# Fitting a nanobody to a MarR-type helix-turn-helix protein

How can one binder suit a surface where oily side chains, charged groups and exposed backbone lie side by side? Nonpolar groups gain from being buried, while polar groups need new partners for the water they give up. This is the problem posed by a site spanning helices, strands and loops of our target, an HTH MarR-type domain-containing protein. All structures and binding changes here are predicted, not measured.

Target sequence: MRPVVSWMTKSDDAILEFLAHHGIALPPTAIAFNVENVSRPTIDRRLPKLEEAGLVKRYEDPQGYTEITDRGRDYLAGELDADDLEDVGDE

Starting nanobody (VHH): QWQLVESGGGLVQAGGSLRLSCTASGFSISGYQMAWYRQTAGNEREWVAFINVYGRTVYAKSVKGRFTISRDNAKNTVYLQMNSLKPEDTAVYYCATAERYNERTLKFHWGQGTPVTVSS

A model of the two together, with the target as the first chain:
């Protein structure tokens, strides 16, 4: 079961599930169009938080291409402790 | 050395169909994600369709429902079936693959491009 993490939103789960399903690096526009009910501004706000938590990797060249990490897959599989994730998102 | 060669471009009337092919040499596409991009005059190259190693696909909004990317690993070839073509689809179409070069960089390998013109 996935941990309940106070700073994470339903949009975060939807983004991670989409990236895990395809297993490829995608530009933010592709993510926004293909993740239902998540707007491009929301994508722009959430990807940096997910990257900070180590759940996604964002490339600098080409800029913004994003893929899920092994840690992100572990989160989706319920293999991370909530405490480990709460420390990253606590500001 | 990795090469990608596109073919199948040309002139077609609006509403028509065209099938592009991209044959790879120097590597096997079976281990790599493949993509089609396109470029119109005066604009940056834009992503059109992507296919992963398992055949799962992602499409740009402007082409979803009209275009289909597919792969034939045995022929080392990727296809783009373009249906219901519009004048707005006029562009040079590029086949591409990306490999993870380092922590910050995807290294792209591009074909030469195949021009597609859709007349009204």
């Amino acid at each position: 079961m996935r941990p309940v993490v106070s700073w994470m939103t339903k949009s975060d789960d939807a983004i991670l599930e989409f990236l895990a399903h395809h297993g490829i690096a995608l530009p933010p526009t592709a993510i926004a169009f293909n993740v239902e009910n998540v707007s491009r501004p929301t994508i722009d706000r959430r990807l940096p938080k997910l990257e900070e938590a180590g759940l996604v990797k964002r490339y600098e060249d080409p800029q913004g291409y994003t893929e899920i990490t092994d840690r992100g897959r572990d989160y989706l599989a319920g293999e991370l402790d909530a405490d480990d994730l709460e420390d990253v998102g606590d500001e | 050395q990795w090469q990608l060669v596109e073919s199948g471009g040309g002139l077609v009337q609006a509403g028509g169909s065209l099938r592009l092919s991209c044959t790879a040499s120097g590597f096997s596409i079976s281990g790599y994600q493949m993509a089609w991009y396109r470029q119109t005059a005066g604009n940056e190259r834009e992503w059109v369709a992507f296919i992963n190693v398992y055949g799962r696909t992602v499409y740009a909004k402007s082409v979803k429902g009209r275009f289909t990317i597919s792969r034939d690993n045995a022929k080392n070839t990727v296809y783009l079936q373009m249906n219901s073509l519009k004048p707005e689809d006029t562009a040079v179409y590029y086949c591409a693959t990306a490999e993870r070069y380092n922590e910050r960089t995807l290294k792209f390998h591009w074909g030469q491009g195949t021009p597609v013109t859709v007349s009204s």

Residues are numbered sequentially along each chain, not by an antibody scheme. CDR1, CDR2 and CDR3 are the binder's variable loops. Each trial changes the binder and is compared with the best design so far, initially the starting nanobody.

## CDR2 and the charged stretch of CDR3

Q: In CDR2, Phe50 rests against target Ile24. Is Phe50Val predicted to let the binder engage the target more strongly?

A: No, less strongly. Valine still touches Ile24, but probably fills the space less completely than the broad phenyl ring. Phe50 stays.

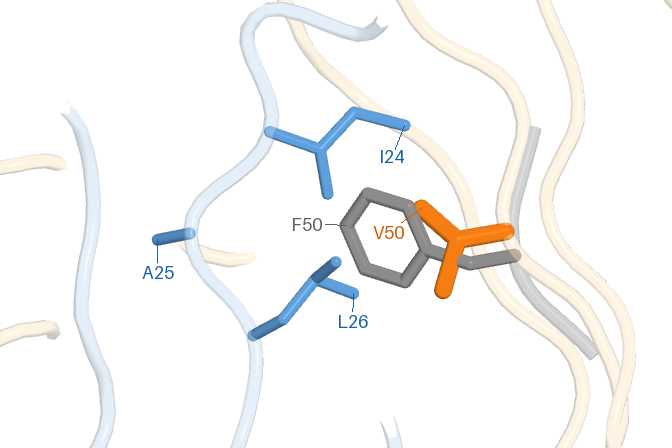
Phe50Val, with the old side chain in gray, the new one in orange and target Ile24, Ala25 and Leu26 in blue. Each close-up shows one of several predicted models, with close polar atoms joined by dashes; the text follows the consensus of the predictions, so the two can differ.

Q: In CDR3, Glu103 makes a salt bridge and a backbone hydrogen bond to target Lys57. Does Glu103Pro strengthen or weaken the modelled complex?

A: It does neither, and Glu103 stays. Proline loses the salt bridge but preserves the hydrogen bond, suggesting that this charge pair adds little.

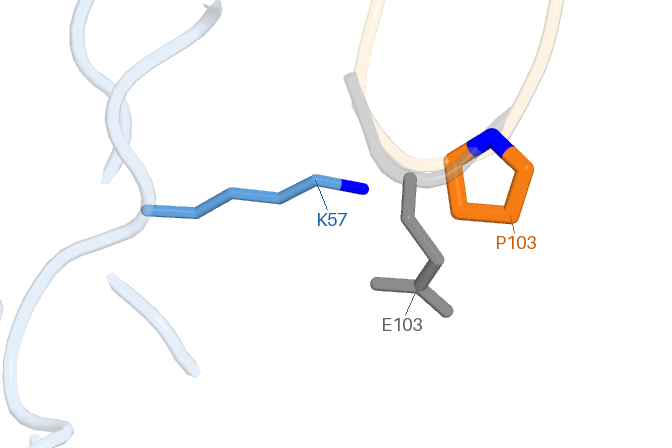
Glu103Pro beside target Lys57.

Q: True or false: Phe50Lys, replacing the ring that meets target Ile24, is predicted to favor binding.

A: False; it is predicted to disfavor binding greatly, and is dropped. No reliable arrangement of the complex emerges. A likely cause is the cost of burying a charge against a nonpolar surface.

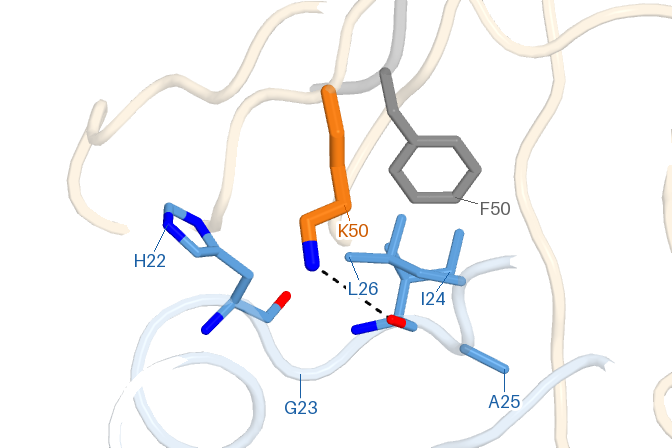
Phe50Lys with the target loop from His22 to Leu26.

Q: Binder Arg104 lies against target Glu60 and forms a salt bridge with it, while its backbone hydrogen-bonds to that of target Glu60 and Asp61. What's the binding verdict on Arg104Tyr?

A: Indifferent: no real predicted change, so Arg104 stays. Tyrosine preserves the packing and backbone bonds. The salt bridge goes, as does the one from binder Glu103 to target Lys57, so neither seems essential in this design.

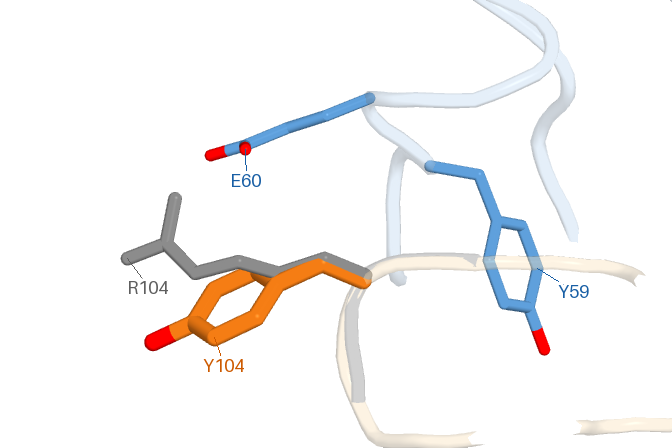
Arg104Tyr beside target Tyr59 and Glu60.

Q: Will Arg104Lys, which offers target Glu60 a different positive partner, tighten predicted binding?

A: No, it remains about as strong, and arginine is retained. Lysine reproduces the salt bridge, packing and backbone bonds, as suits another long, positive side chain.

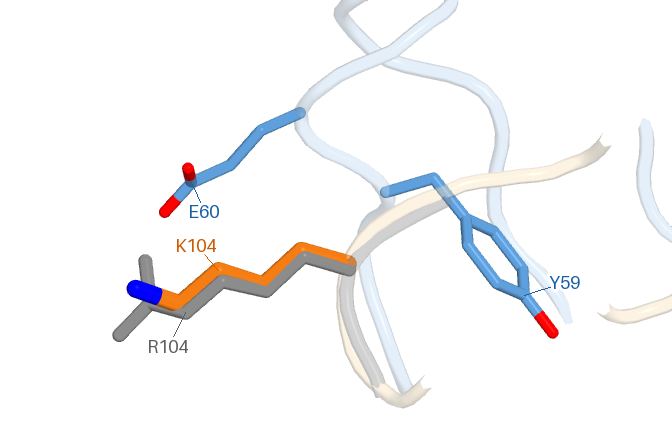
Arg104Lys beside target Tyr59 and Glu60.

Q: In CDR2, Arg56 leans on target His21 and hydrogen-bonds to its backbone. Does Arg56Lys strengthen or weaken the computed complex?

A: It does neither, so Arg56 stays. Lysine still touches His21 but loses the hydrogen bond, and binder Lys64 leaves target Phe33. New backbone hydrogen bonds, from binder Thr57 to target His22 and binder Tyr59 to target Asn34, may compensate.

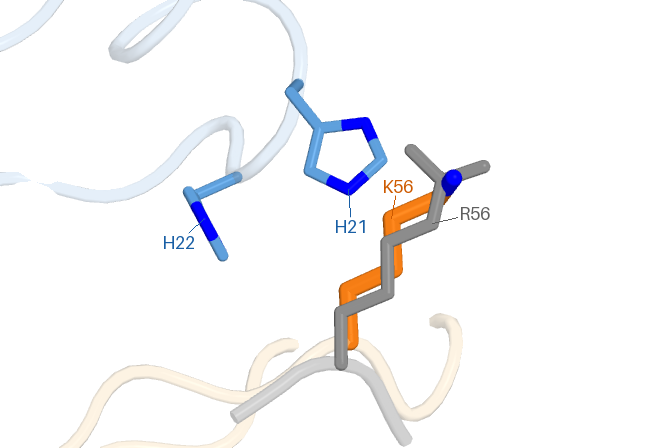
Arg56Lys beside target His21 and His22.

Q: Val58 in CDR2 nestles against target Phe18 and His22. True or false: Val58Trp is expected to favor binding.

A: False; predicted binding is far weaker, and Val58 stays. The variant cannot be placed on the target with confidence. Tryptophan's double ring is probably too bulky for a space that accommodates valine.

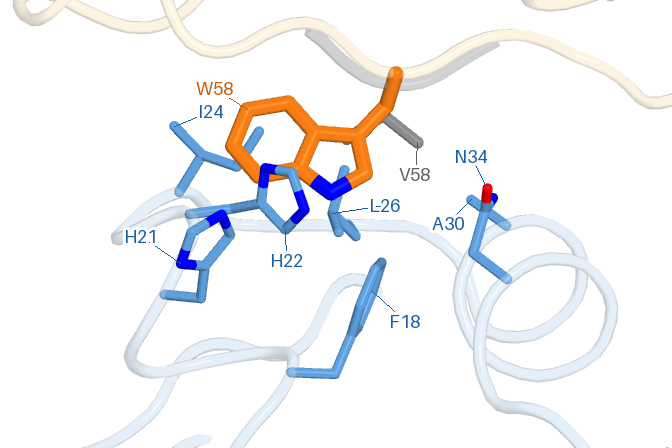
Val58Trp laid onto the earlier design's pose, among target residues including Phe18, His22, Ile24 and Leu26.

Q: Tyr54 in CDR2 has no lasting contact with the target. What's the binding verdict on Tyr54Arg?

A: Favorable: stronger predicted binding, and the change joins the best design so far. Arginine only grazes target Ala20 and His21. Elsewhere, binder Arg56 gains contact with target His22 and binder Leu106 with target Ala25, while binder Val58 leaves target Phe18. The benefit may come from this resettling more than from any direct grip.

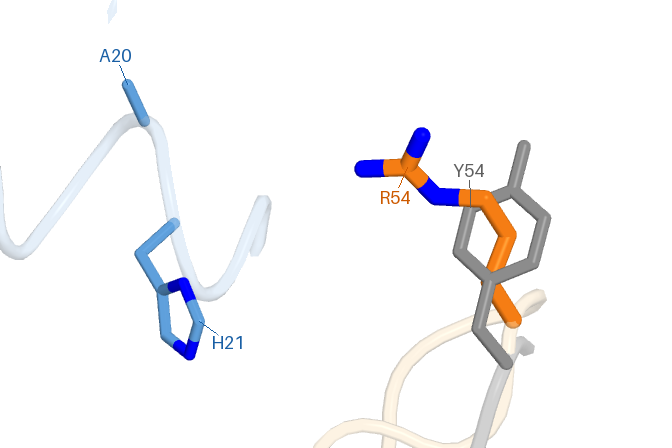
Tyr54Arg near target Ala20 and His21.

Q: Binder Arg104 pairs its charge with target Glu60. With Arg54 in place, will Arg104His let the binder engage more strongly?

A: No, about as strongly in the prediction, so Arg104 stays. Histidine keeps the packing and backbone bonds and trades the salt bridge for a hydrogen bond to Glu60. A full positive charge appears unnecessary.

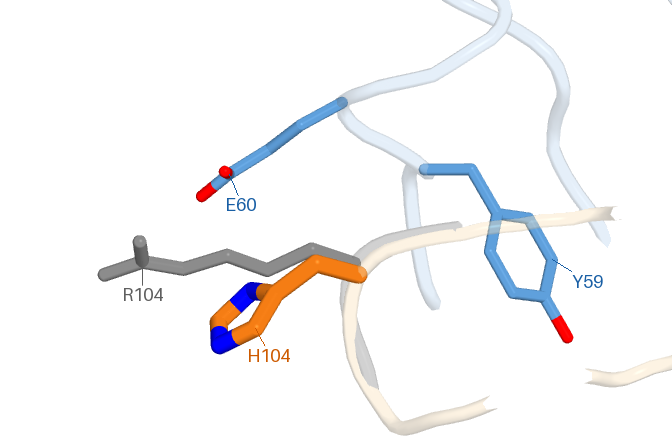
Arg104His beside target Tyr59 and Glu60.

## Around the target's Ile24 loop

Q: Binder Phe50 now contacts target Ile24, Leu26, Pro27 and Tyr65. Does Phe50Tyr strengthen or weaken the modelled complex?

A: It weakens it severely, and Phe50 stays. There is no dependable structure to inspect, but the added hydroxyl may find neither room nor a polar partner. Together with valine and lysine, this points to a site that needs a large, wholly nonpolar side chain.

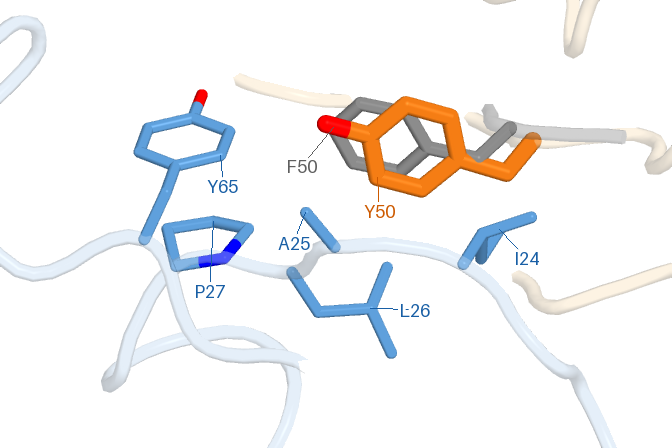
Phe50Tyr among target Ile24, Ala25, Leu26, Pro27 and Tyr65.

Q: Ile51 in CDR2 just brushes target Ile24. True or false: Ile51Leu is predicted to favor binding.

A: False; it is predicted to disfavor binding, and is set aside. Leucine has no persistent target contact, and binder Leu106 loses touch with target Ala25. Isoleucine's branching near the backbone may help position the neighboring binder residues.

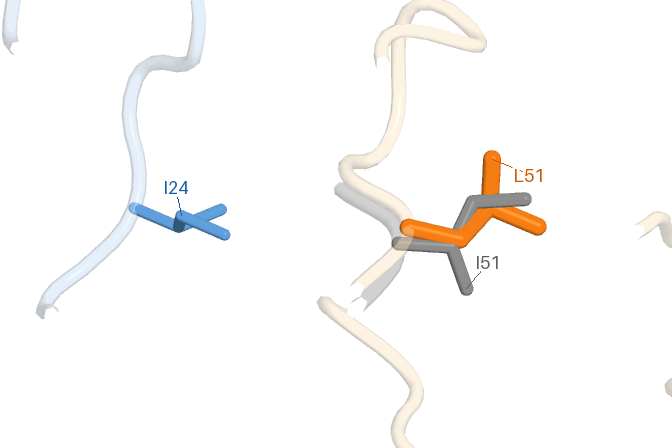
Ile51Leu near target Ile24.

Q: In CDR1, Gln33 hydrogen-bonds to the backbone of target Ala25. What's the binding verdict on Gln33Tyr?

A: Unfavorable: weaker predicted binding, so Gln33 stays. Tyrosine lies against target Ile24 without that bond. Binder Phe50, Asn52 and Arg56 lose packing with target Tyr65, Ile24 and His22, respectively. Binder Arg100 gains a hydrogen bond to target Tyr59 but approaches the like charge of target Lys57. The ring seems to unsettle the wider fit.

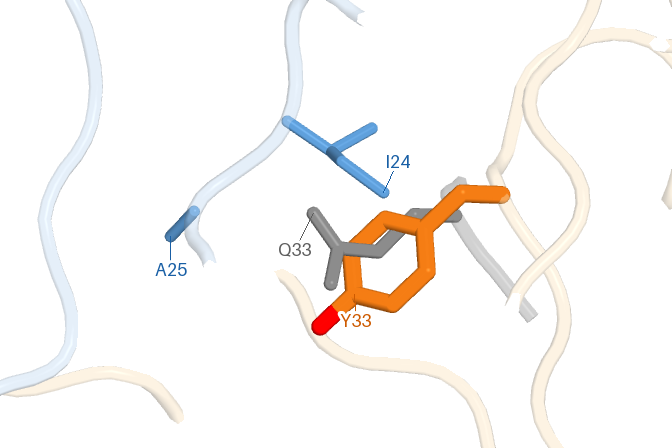
Gln33Tyr beside target Ile24 and Ala25.

## CDR3 and the target's Glu60 to Tyr65 segment

Q: Binder Arg104 still forms its salt bridge with target Glu60. Will Arg104Tyr give stronger engagement in the design carrying Arg54?

A: No, predicted binding is weaker, and Arg104 stays. Tyrosine keeps the backbone bonds and packing but loses the bridge. Binder Val58 regains target Phe18, but binder Phe50 loses target Tyr65, and binder Arg56 loses its hydrogen bond to target His21 and contact with His22. Since this change is neutral in the starting design, these distant losses may matter more than the bridge.

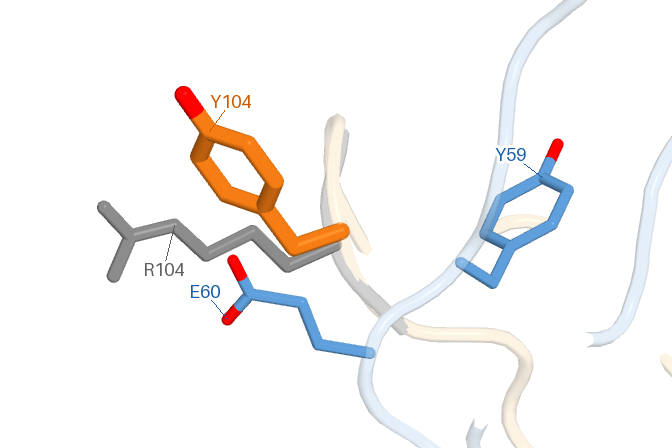
Arg104Tyr with target Tyr59 and Glu60.

Q: Ala98 in CDR3 makes no consistent target contact. Does Ala98Leu strengthen or weaken the computed complex?

A: It strengthens it, and is carried forward alongside Tyr54Arg. Leucine makes no consistent contact either, but binder Asn52 gains a hydrogen bond to the backbone of target Gly23, and binder Val58 reaches target Ile24. The effect looks indirect, perhaps through better packing within the nanobody.

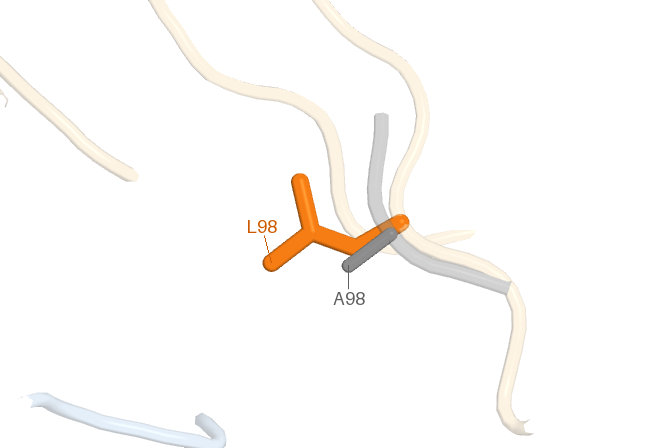
Ala98Leu, with no target residue close enough to be drawn.

Q: Phe108 in CDR3 sits against target Pro62 and Tyr65. True or false: Phe108Ile is expected to favor binding.

A: True, and it becomes part of the best design so far. Isoleucine keeps only the Pro62 contact, while binder Leu98 now meets target Tyr65. Removing the ring plausibly lets two aliphatic side chains share this patch more snugly.

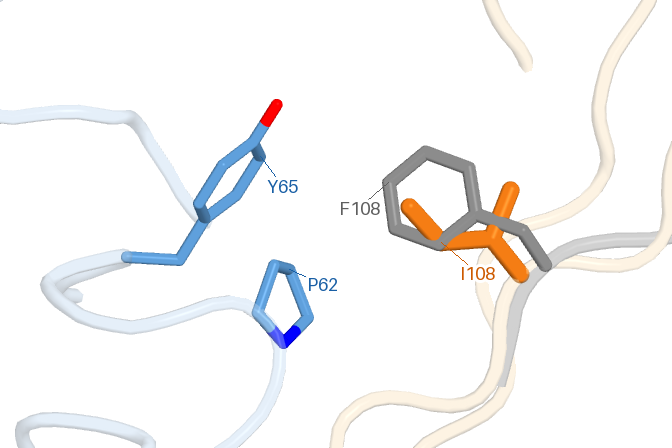
Phe108Ile beside target Pro62 and Tyr65.

## Polar contacts along target His21 to Ala25

Q: Binder Gln33 now touches target Ile24 as well as bonding to the Ala25 backbone. What's the binding verdict on Gln33Tyr in this setting?

A: Unfavorable: weaker predicted binding, and Gln33 again stays. Tyrosine preserves both contacts, and binder Val58 and Leu106 gain packing. However, binder Asn52 loses target Gly23 and Ile24, and binder Arg56 loses target His22. Both trials of this change disturb CDR2, which suggests that the ring's bulk is the trouble.

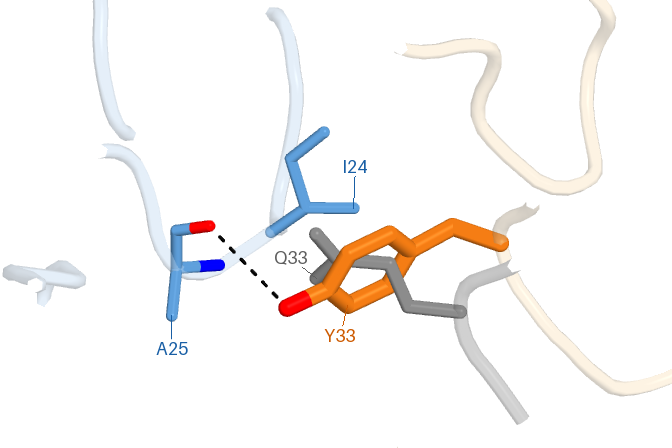
Gln33Tyr with target Ile24 and Ala25.

Q: Binder Arg56 hydrogen-bonds to target His21 and lies against both His21 and His22. Will Arg56Gln let the binder engage more strongly?

A: No, less strongly by prediction, so Arg56 stays. Glutamine hydrogen-bonds to His21 and its backbone but loses the packing. Binder Leu106 gains contacts, yet binder Phe50 and Val58 leave target Ile24, and binder Asn52 loses its bond to target Gly23. Given the earlier tolerance of lysine, length or positive charge probably matters more here than hydrogen bonding.

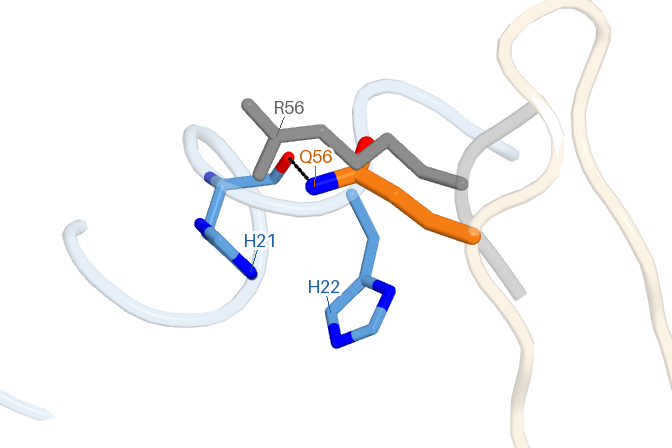
Arg56Gln beside target His21 and His22.

## CDR3 beside target Tyr59

Q: Binder Asn102 only skims target Lys57 and Tyr59. Does Asn102Ile strengthen or weaken the modelled complex?

A: It weakens it, and Asn102 stays. Isoleucine finds no stable partner, although binder Leu106 gains contact with target Pro62. The contacts do not explain the result; asparagine may simply suit the loop's shape better.

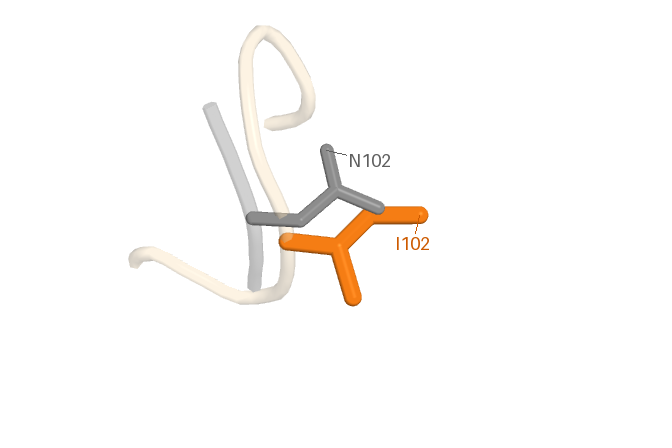
Asn102Ile, with no target residue near enough to be shown.

Q: Binder Leu106 rests on target Tyr59 and Tyr65 and pairs backbone to backbone with target Asp61. True or false: Leu106Ile is predicted to favor binding.

A: False; predicted binding is essentially unaffected, and Leu106 stays. Isoleucine keeps these contacts and adds target Pro62. Either isomer seems to cover the aromatic patch adequately.

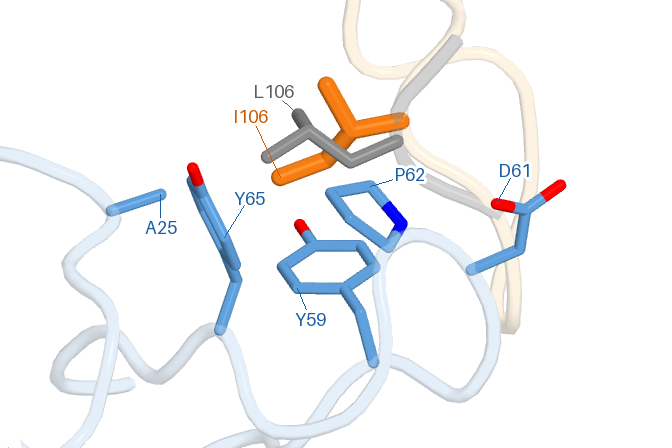
Leu106Ile among target Ala25, Tyr59, Asp61, Pro62 and Tyr65.

## The whole interface

The best design overall is Tyr54Arg + Ala98Leu + Phe108Ile. It is predicted to bind far better than the starting nanobody, and its interface is modelled with confidence.

Final sequence: QWQLVESGGGLVQAGGSLRLSCTASGFSISGYQMAWYRQTAGNEREWVAFINVRGRTVYAKSVKGRFTISRDNAKNTVYLQMNSLKPEDTAVYYCATLERYNERTLKIHWGQGTPVTVSS

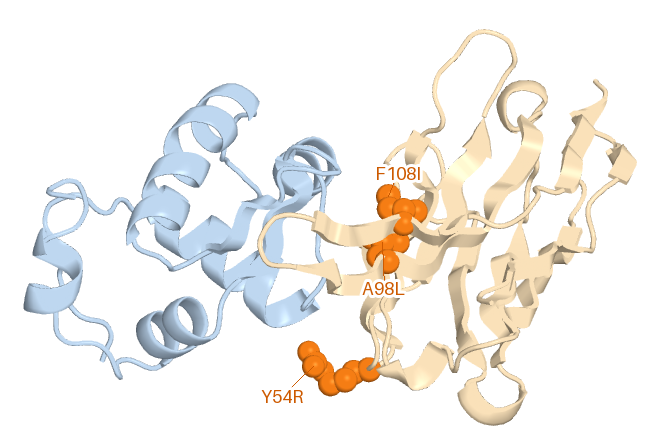
The final complex, with the target in pale blue, the binder in pale orange and the side chains that differ from the start as orange spheres.

The predictions favor a closely fitted nonpolar center. Binder Phe50 covers target Ile24, Leu26, Pro27 and Tyr65, with the compact binder Val58 alongside. Around them, binder Gln33 and Asn52 hydrogen-bond to the target's backbone, and a long, positive side chain at binder position 56 meets target His21. Framework residues Tyr37, Trp47, Lys61 and Lys64 also touch the target, though no trial tests them.

In CDR3, the favored design pairs the backbone of positions 104 and 106 with the target's Glu60 and Asp61 loop. Aliphatic side chains at binder positions 98, 106 and 108 cover target Tyr59, Pro62 and Tyr65. The salt bridges from binder positions 103 and 104 appear dispensable. Binder residues with little direct contact also matter: the predictions prefer Arg54, Ile51 and Asn102 to the alternatives compared.

In the binder, the predictions argue most strongly against lysine or tyrosine at 50 and tryptophan at 58. They also disfavor valine at 50, tyrosine at 33, glutamine at 56 and, once Arg54 is present, tyrosine at 104. Above all, they favor preserving the close fit around the target's Ile24 loop.